Mutations at the interface between a nanobody and a bacterial DUF2513 protein

Target, a bacterial DUF2513 domain-containing protein: MKLNPDCIRDILLYIESKTDSQIDCVDFEDLVNELNLYDENTLHYHVNQLLNFELVHNVEYSEDKPDYICDLSPLGHKFLADIRSDNIWNHTKSVAAKVGSVSLDALIQISTGVLTQIINKQLGY

Starting nanobody (VHH): QLQLVESGGGLVQAGGSMRLSCAASRNIEEISIGWHRQAPGKQRELVAKIGNERINYADSVKGRFTISRDNTKNTVYLQMNSLKVEDTAVYYCAAFVVREGEDYWGQGTQVTVSS

In silico complex, binder last:
């Protein structure tokens, strides 16, 4: 399945909003119900991508289906902080499209570069 | 900001029907909107939720209630049939907008089912 970058950001935003010091996992069935812009197969694929690139601490599976998605990792929090702004996110997606790569690893690297460029411009470099 | 305004509540006899409306202040095509209810002294519970891919109902209302939406009017409807006294509650329209990280709630509309 082709990666949908907005699905990645929407899942990260959902997990952040539903977790705290007492609640460290979200129910996959609840995710599917809340993010009904996407079908379940799409959400399943993107949850696997988050786990594979270590943006979440863990995913618990039942019968080859996600059951619980555990909290954002430190890398997941950092990536979400960088891409929360539509300005940064739209630039990140535009660069990814121009270079022909929309892998999650590429989105992570590109977003860091976009943020660095914006910071350098603000500092007069 | 999302504003949600409920209408259509009131008094109805058991076995009757009622339609609630929830008008949104902006486009709702990418927003999951639901109805919740709270009876006196009870916790608020989900009744029905509608999005692009899925409609969900609480078990207690399946087959009696139908949620629908009209994106051209930015409005969500709850058609309530075969009403029971147990359906008496304040009904709230609500949405969680994931990209904003915010819950939005309407003011509520009273539904009273008399025997």
């Amino acid at each position: 399945m082709k990666l949908n970058p907005d699905c990645i950001r929407d899942i990260l935003l959902y997990i952040e909003s539903k977790t705290d010091s007492q609640i460290d996992c979200v129910d996959f069935e609840d995710l599917v119900n809340e993010l009904n812009l996407y079908d379940e197969n799409t959400l399943h694929y993107h949850v696997n991508q988050l786990l594979n690139f270590e943006l979440v601490h863990n995913v618990e599976y039942s019968e080859d289906k996600p059951d619980y998605i555990c909290d954002l990792s430190p890398l997941g929090h950092k990536f979400l902080a960088d891409i929360r702004s539509d300005n940064i996110w739209n630039h990140t997606k535009s660069v990814a499209a121009k270079v022909g790569s929309v892998s999650l690893d590429a989105l992570i690297q590109i977003s860091t570069g976009v943020l660095t460029q914006i910071i350098n411009k603000q500092l007069g470099y | 900001q999302l504003q949600l305004v409920e209408s259509g509540g009131g008094l109805v006899q058991a076995g009757g029907s009622m339609r609630l409306s929830c008008a949104a202040s902006r486009n709702i095509e990418e927003i999951s909107i639901g109805w919740h209810r709270q009876a006196p002294g009870k916790q608020r519970e989900l009744v029905a939720k509608i999005g692009n891919e899925r409609i969900n109902y609480a078990d207690s209302v399946k087959g009696r209630f139908t949620i629908s939406r009209d994106n051209t009017k930015n409005t969500v409807y709850l058609q309530m049939n075969s009403l029971k006294v147990e359906d008496t509650a304040v009904y709230y329209c609500a949405a969680f907008v994931v990209r904003e990280g915010e819950d939005y709630w309407g003011q509520g509309t009273q539904v009273t089912v008399s025997s």

The site on the target combines a helical surface, including R9, D10, L13, Y14, S17 and K18, with the stretch from V32 to E40, in which L35 to D39 form a loop. All structures and binding effects described here are computed predictions, not measurements. Residues are numbered sequentially along each chain, without an antibody scheme. Every mutation is in the nanobody, and each design is compared with its parent, the best design up to that point.

The first design carries G51→H in CDR2, where the glycine only grazes target N36. The modelled interface deteriorates. The nanobody cannot be placed reliably, possibly because an imidazole ring does not fit so close to the target loop.

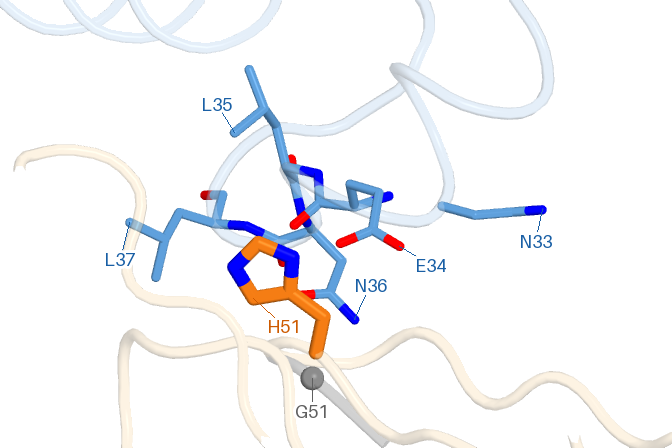
G51→H overlaid on the parent's pose near target N33 to L37, with the old side chain in gray, the new one in orange and target residues in blue. Only one of the repeated predictions is pictured each time, with dashes for its possible hydrogen bonds; some don't hold up in repeat predictions, and the text doesn't count them.

N52→P + N56→I replaces two CDR2 asparagines: N52 rests against target L37, and N56 hydrogen-bonds to target N33. The modelled interface improves greatly, and this design becomes the parent. P52 lies against target N36 and L37, and I56 against target N33. Binder E53 adds a backbone hydrogen bond to target N36, while binder R54 gains bonds to target N36 and the V32 backbone. Proline may stiffen CDR2 in a shape that suits these bonds, although the two mutations' contributions cannot be separated.

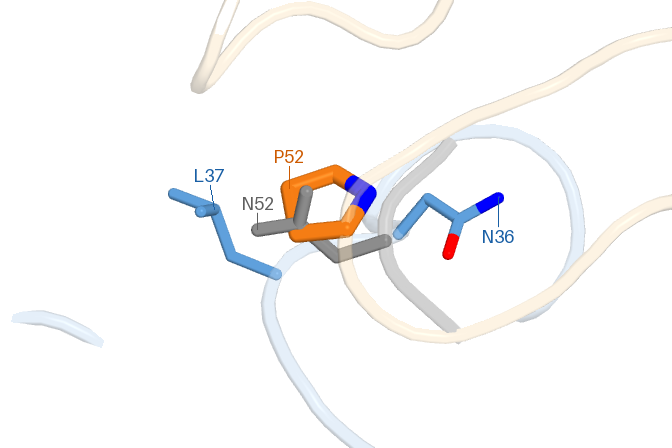
N52→P beside target N36 and L37.

P52→S + V98→M + R99→Y alters that proline and two CDR3 residues. V98 sits among target D10, L13, Y14 and L35, while R99 forms a salt bridge with target D10, touches L13 and lies near the like-charged R9. The modelled interface deteriorates sharply. No dependable pose emerges, and a looser CDR2, crowding at position 98 or the missing charge could each contribute.

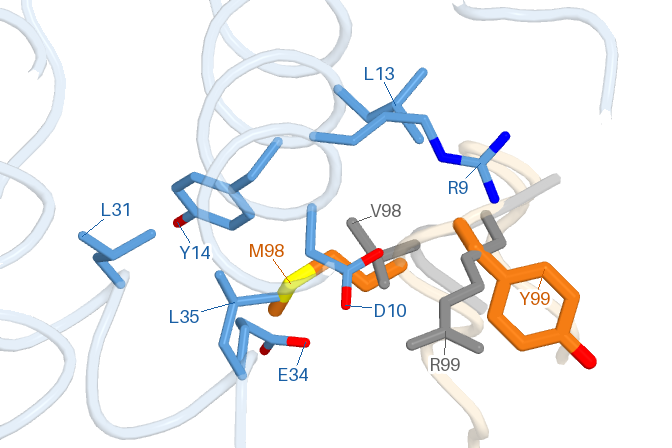
V98→M + R99→Y overlaid on the parent's pose, with target R9, D10, L13, Y14 and L35.

In CDR1, S32→T adds a methyl group to a serine that lightly brushes target N33, E34 and N36. The modelled interface is essentially unchanged, so the parent stays. T32 contacts target N36 and hydrogen-bonds to the target E34 backbone, but binder R54 loses a hydrogen bond to target N36. Gain and loss may cancel.

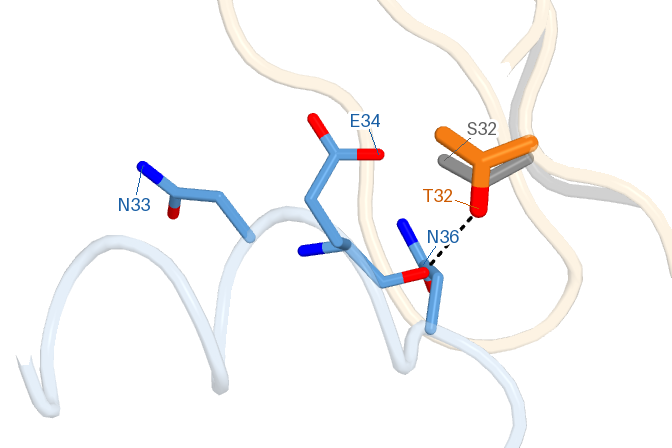
S32→T beside target N33, E34 and N36.

V98→Y changes only the valine nestled against target D10, L13, Y14 and L35. A large deterioration of the modelled interface follows, leaving the pose uncertain. A space suited to a small branched hydrophobe probably cannot hold a phenol ring.

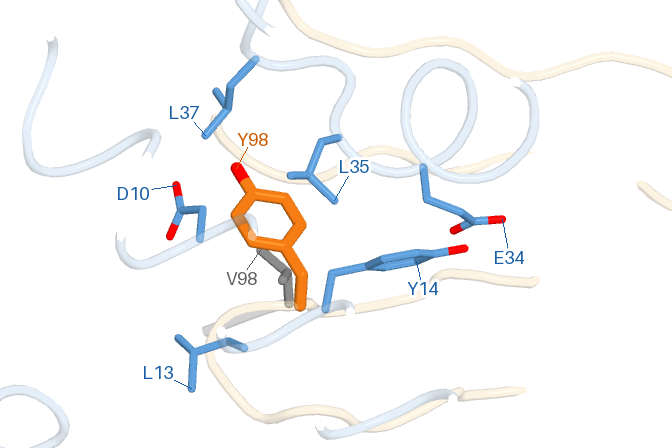
V98→Y among target D10, L13, Y14 and L35.

The next design is R54→Y + F96→Y. In CDR2, R54 hydrogen-bonds to target N36 and the backbones of V32 and Y38; in CDR3, F96 covers target Y14, S17, K18 and E34. The modelled interface deteriorates severely, with no trustworthy placement. Tyrosine is unlikely to reproduce arginine's spread of hydrogen bonds, though the added hydroxyl at 96 may also interfere.

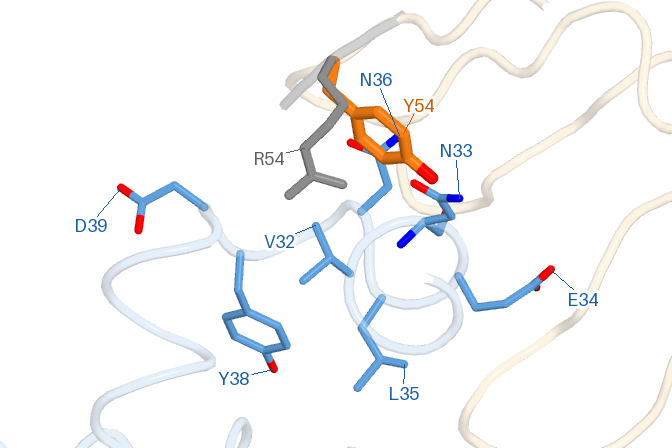
R54→Y overlaid on the parent's pose near target V32, N36 and Y38.

K49→M + G51→L + R99→S replaces the glycine beside target N36 and two salt-bridging residues, K49 in CDR2 opposite target E34 and R99 opposite target D10. Here the modelled interface deteriorates greatly. The new contacts cannot be assigned, but lost charge pairing and bulk at position 51 are both plausible causes.

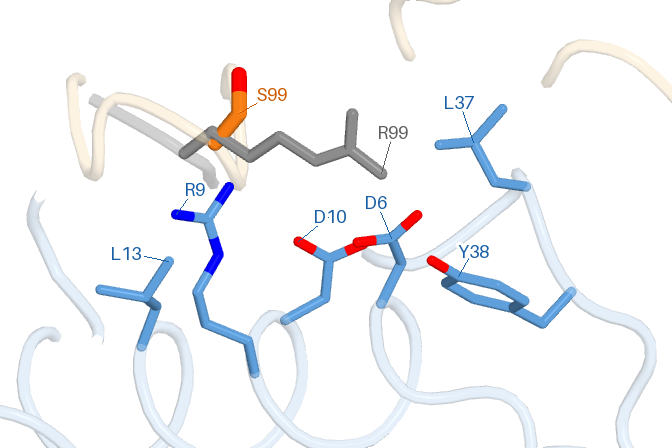
R99→S overlaid on the parent's pose near target R9, D10 and L13.

R54→H + V98→K changes the arginine bonded to target V32, N36 and Y38 and the valine against target L13, Y14 and L35. The result is a steep deterioration of the modelled interface, without a settled pose. Histidine may be too short to reach arginine's partners, and lysine would bring a charge into largely hydrophobic surroundings, despite nearby target D10.

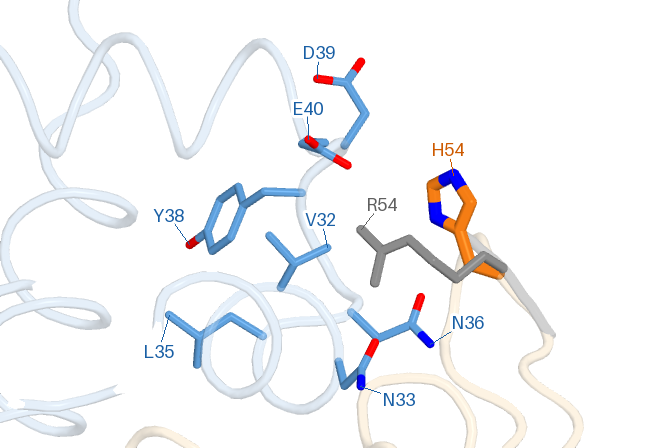
R54→H overlaid on the parent's pose near target V32, N36 and Y38.

R99→M puts a neutral chain in place of the arginine that pairs with target D10 close to target R9. The modelled interface deteriorates. M99 leans on target R9 and L13, but the salt bridge is gone. Binder E30, P52 and E53 also lose contacts with the target loop, and binder D103 sits near the like-charged target E34. Attraction to target D10 apparently outweighs repulsion from R9.

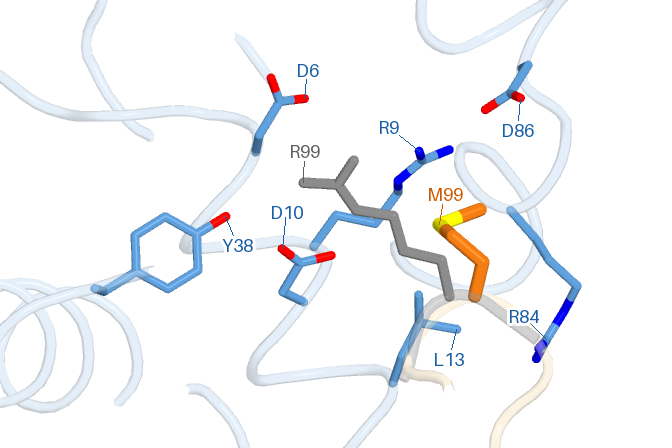
R99→M with target R9, D10 and L13.

G51→S + R54→L + F96→N affects the glycine near target N36, the arginine bonded to the target backbone and the ring over target Y14 and K18. The modelled interface deteriorates heavily, and the binding geometry is unresolved. Leucine's side chain cannot donate hydrogen bonds and asparagine offers little nonpolar surface, so several losses may add up.

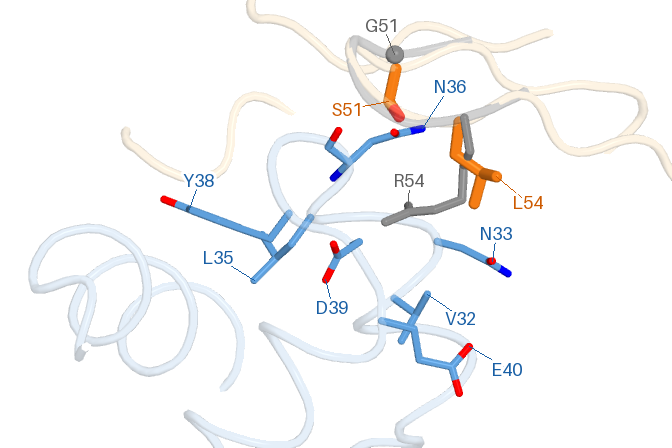
G51→S + R54→L overlaid on the parent's pose near target V32, N36 and Y38.

P52→F substitutes an aromatic residue for the proline against target N36 and L37. This brings a large deterioration of the modelled interface. F52 hardly reaches target N36 and no longer meets L37, while binder E53 and R54 lose backbone hydrogen bonds to target N36. This suggests that proline helps position its neighbours.

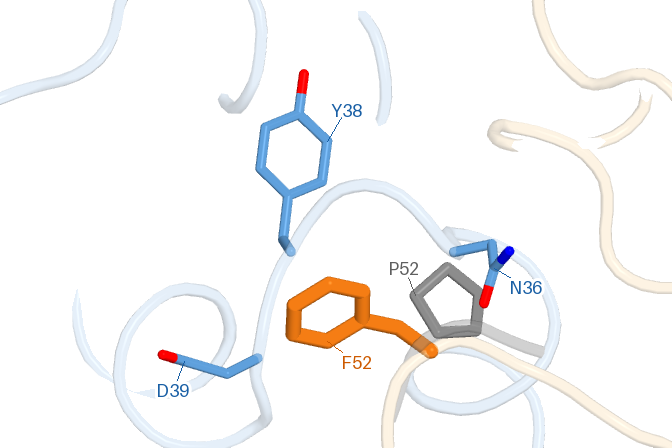
P52→F with the parent overlaid on the new pose, near target N36, Y38 and D39.

E53→K reverses the charge of a CDR2 residue that bonds through its backbone to target N36, touches L37 and Y38, and lies near the acidic D39. The modelled interface improves, making this design the parent. K53 keeps the backbone bonds and rests against target D39, although binder R54 loses a hydrogen bond to target N36. No salt bridge appears, so relief of repulsion is the likelier explanation.

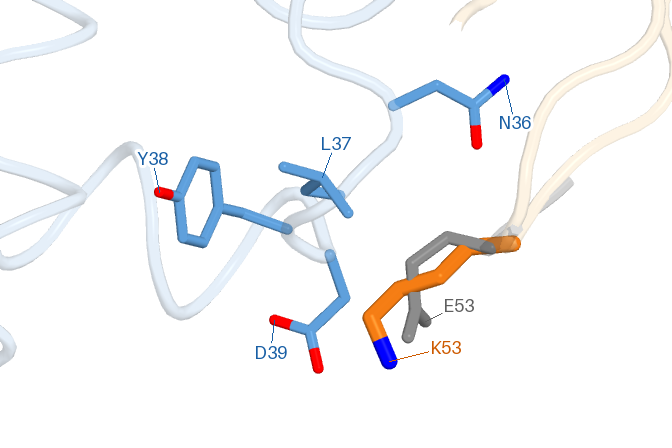
E53→K along target N36, L37, Y38 and D39.

E30→F + P52→R replaces two residues that touch target L37, the CDR1 glutamate and the proline that also meets target N36. The modelled interface deteriorates sharply, and no reliable arrangement is found. Losing proline may again disturb CDR2, but an effect of F30 cannot be excluded.

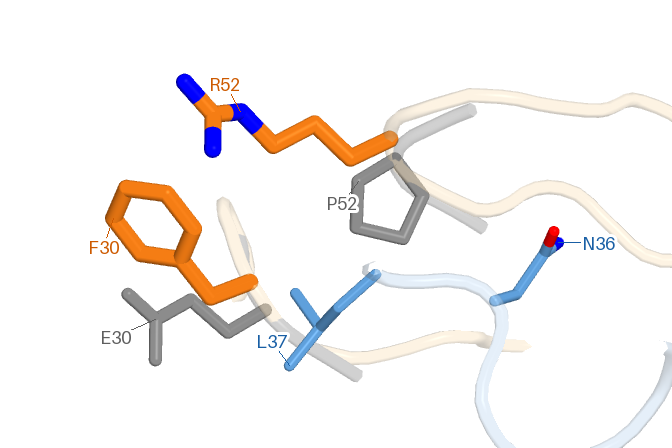
E30→F + P52→R beside target N36 and L37.

R99→H shortens the side chain that touches target L13 and pairs with target D10. The modelled interface deteriorates. H99 hydrogen-bonds to target R9 but makes no salt bridge, and binder V98 loses contact with target Y14. As with methionine, a mostly neutral residue seems unable to replace the charge pair.

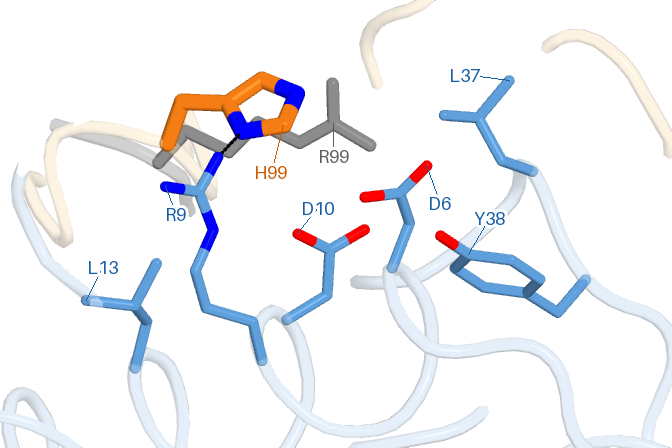
R99→H with target R9, D10 and L13.

P52→N + F96→M restores the original asparagine at the contact with target N36 and L37, and replaces the ring spanning target Y14, S17, K18 and E34. The modelled interface deteriorates greatly. N52 touches target L37 and makes a backbone hydrogen bond to target N36, but M96 retains only target Y14, and binder K53 loses contact with target D39. Reduced coverage of the helix and a more flexible CDR2 may both matter.

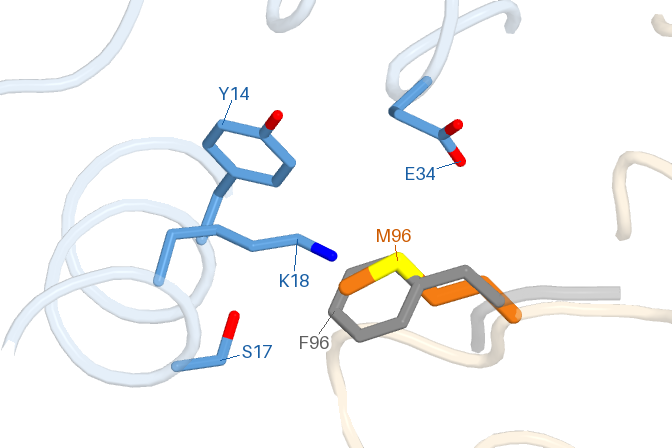
F96→M with target Y14, S17, K18 and E34.

S32→A + I33→V + I55→T trims the serine that skims target N33, E34 and N36, along with isoleucines in CDR1 and CDR2 that have no consistent target contact. The modelled interface improves, and all three mutations are kept. A32 stays in marginal contact and V33 and T55 gain none, while binder K53 loses its packing against target D39 and binder R99 its packing against target D10, though that salt bridge persists. The contacts do not explain the improvement.

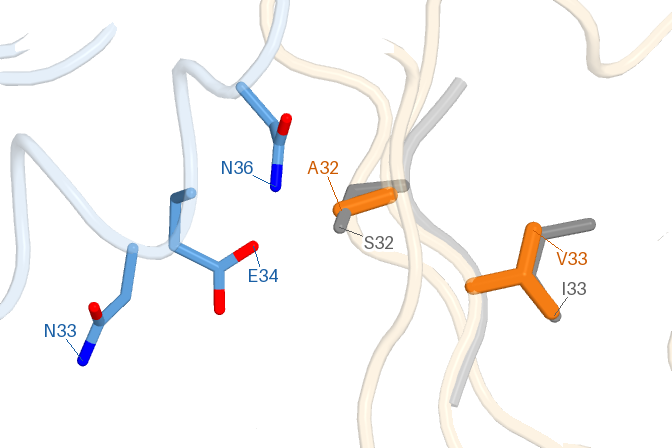
S32→A + I33→V near target N33, E34 and N36.

This last design is the best overall, carrying S32→A + I33→V + N52→P + E53→K + I55→T + N56→I. Its interface is predicted with confidence and improves greatly on the starting one.

Final sequence: QLQLVESGGGLVQAGGSMRLSCAASRNIEEIAVGWHRQAPGKQRELVAKIGPKRTIYADSVKGRFTISRDNTKNTVYLQMNSLKVEDTAVYYCAAFVVREGEDYWGQGTQVTVSS

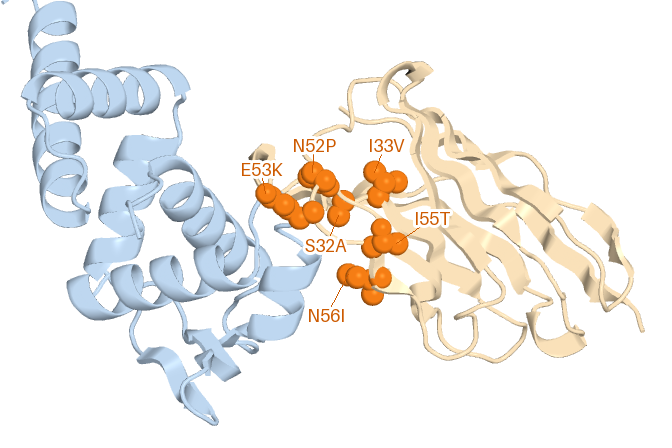
The final complex, with the target in pale blue, the nanobody in pale orange and side chains that differ from the start as orange spheres.

The predictions favor a nanobody that holds the target loop through CDR2. That means proline at 52 against target N36 and L37, lysine rather than glutamate at 53 near target D39, and arginine at 54 bonding to the target backbone at V32, L35 and Y38. The backbones of binder 53 and 54 hydrogen-bond to target N36, flanked by binder I56 on target N33 and binder E30 on target L37. On the helical surface, the models favor phenylalanine at 96 and a compact valine at 98, with salt bridges from binder K49, R99 and D103 to target E34, D10 and K18, respectively. Position 32 accepts small side chains. Single mutations argue against bulky rings at 51, 52 and 98 and against removing the positive charge at 99. Replacing K49, R54 or F96 also looks unfavorable, although that evidence comes only from combined mutations.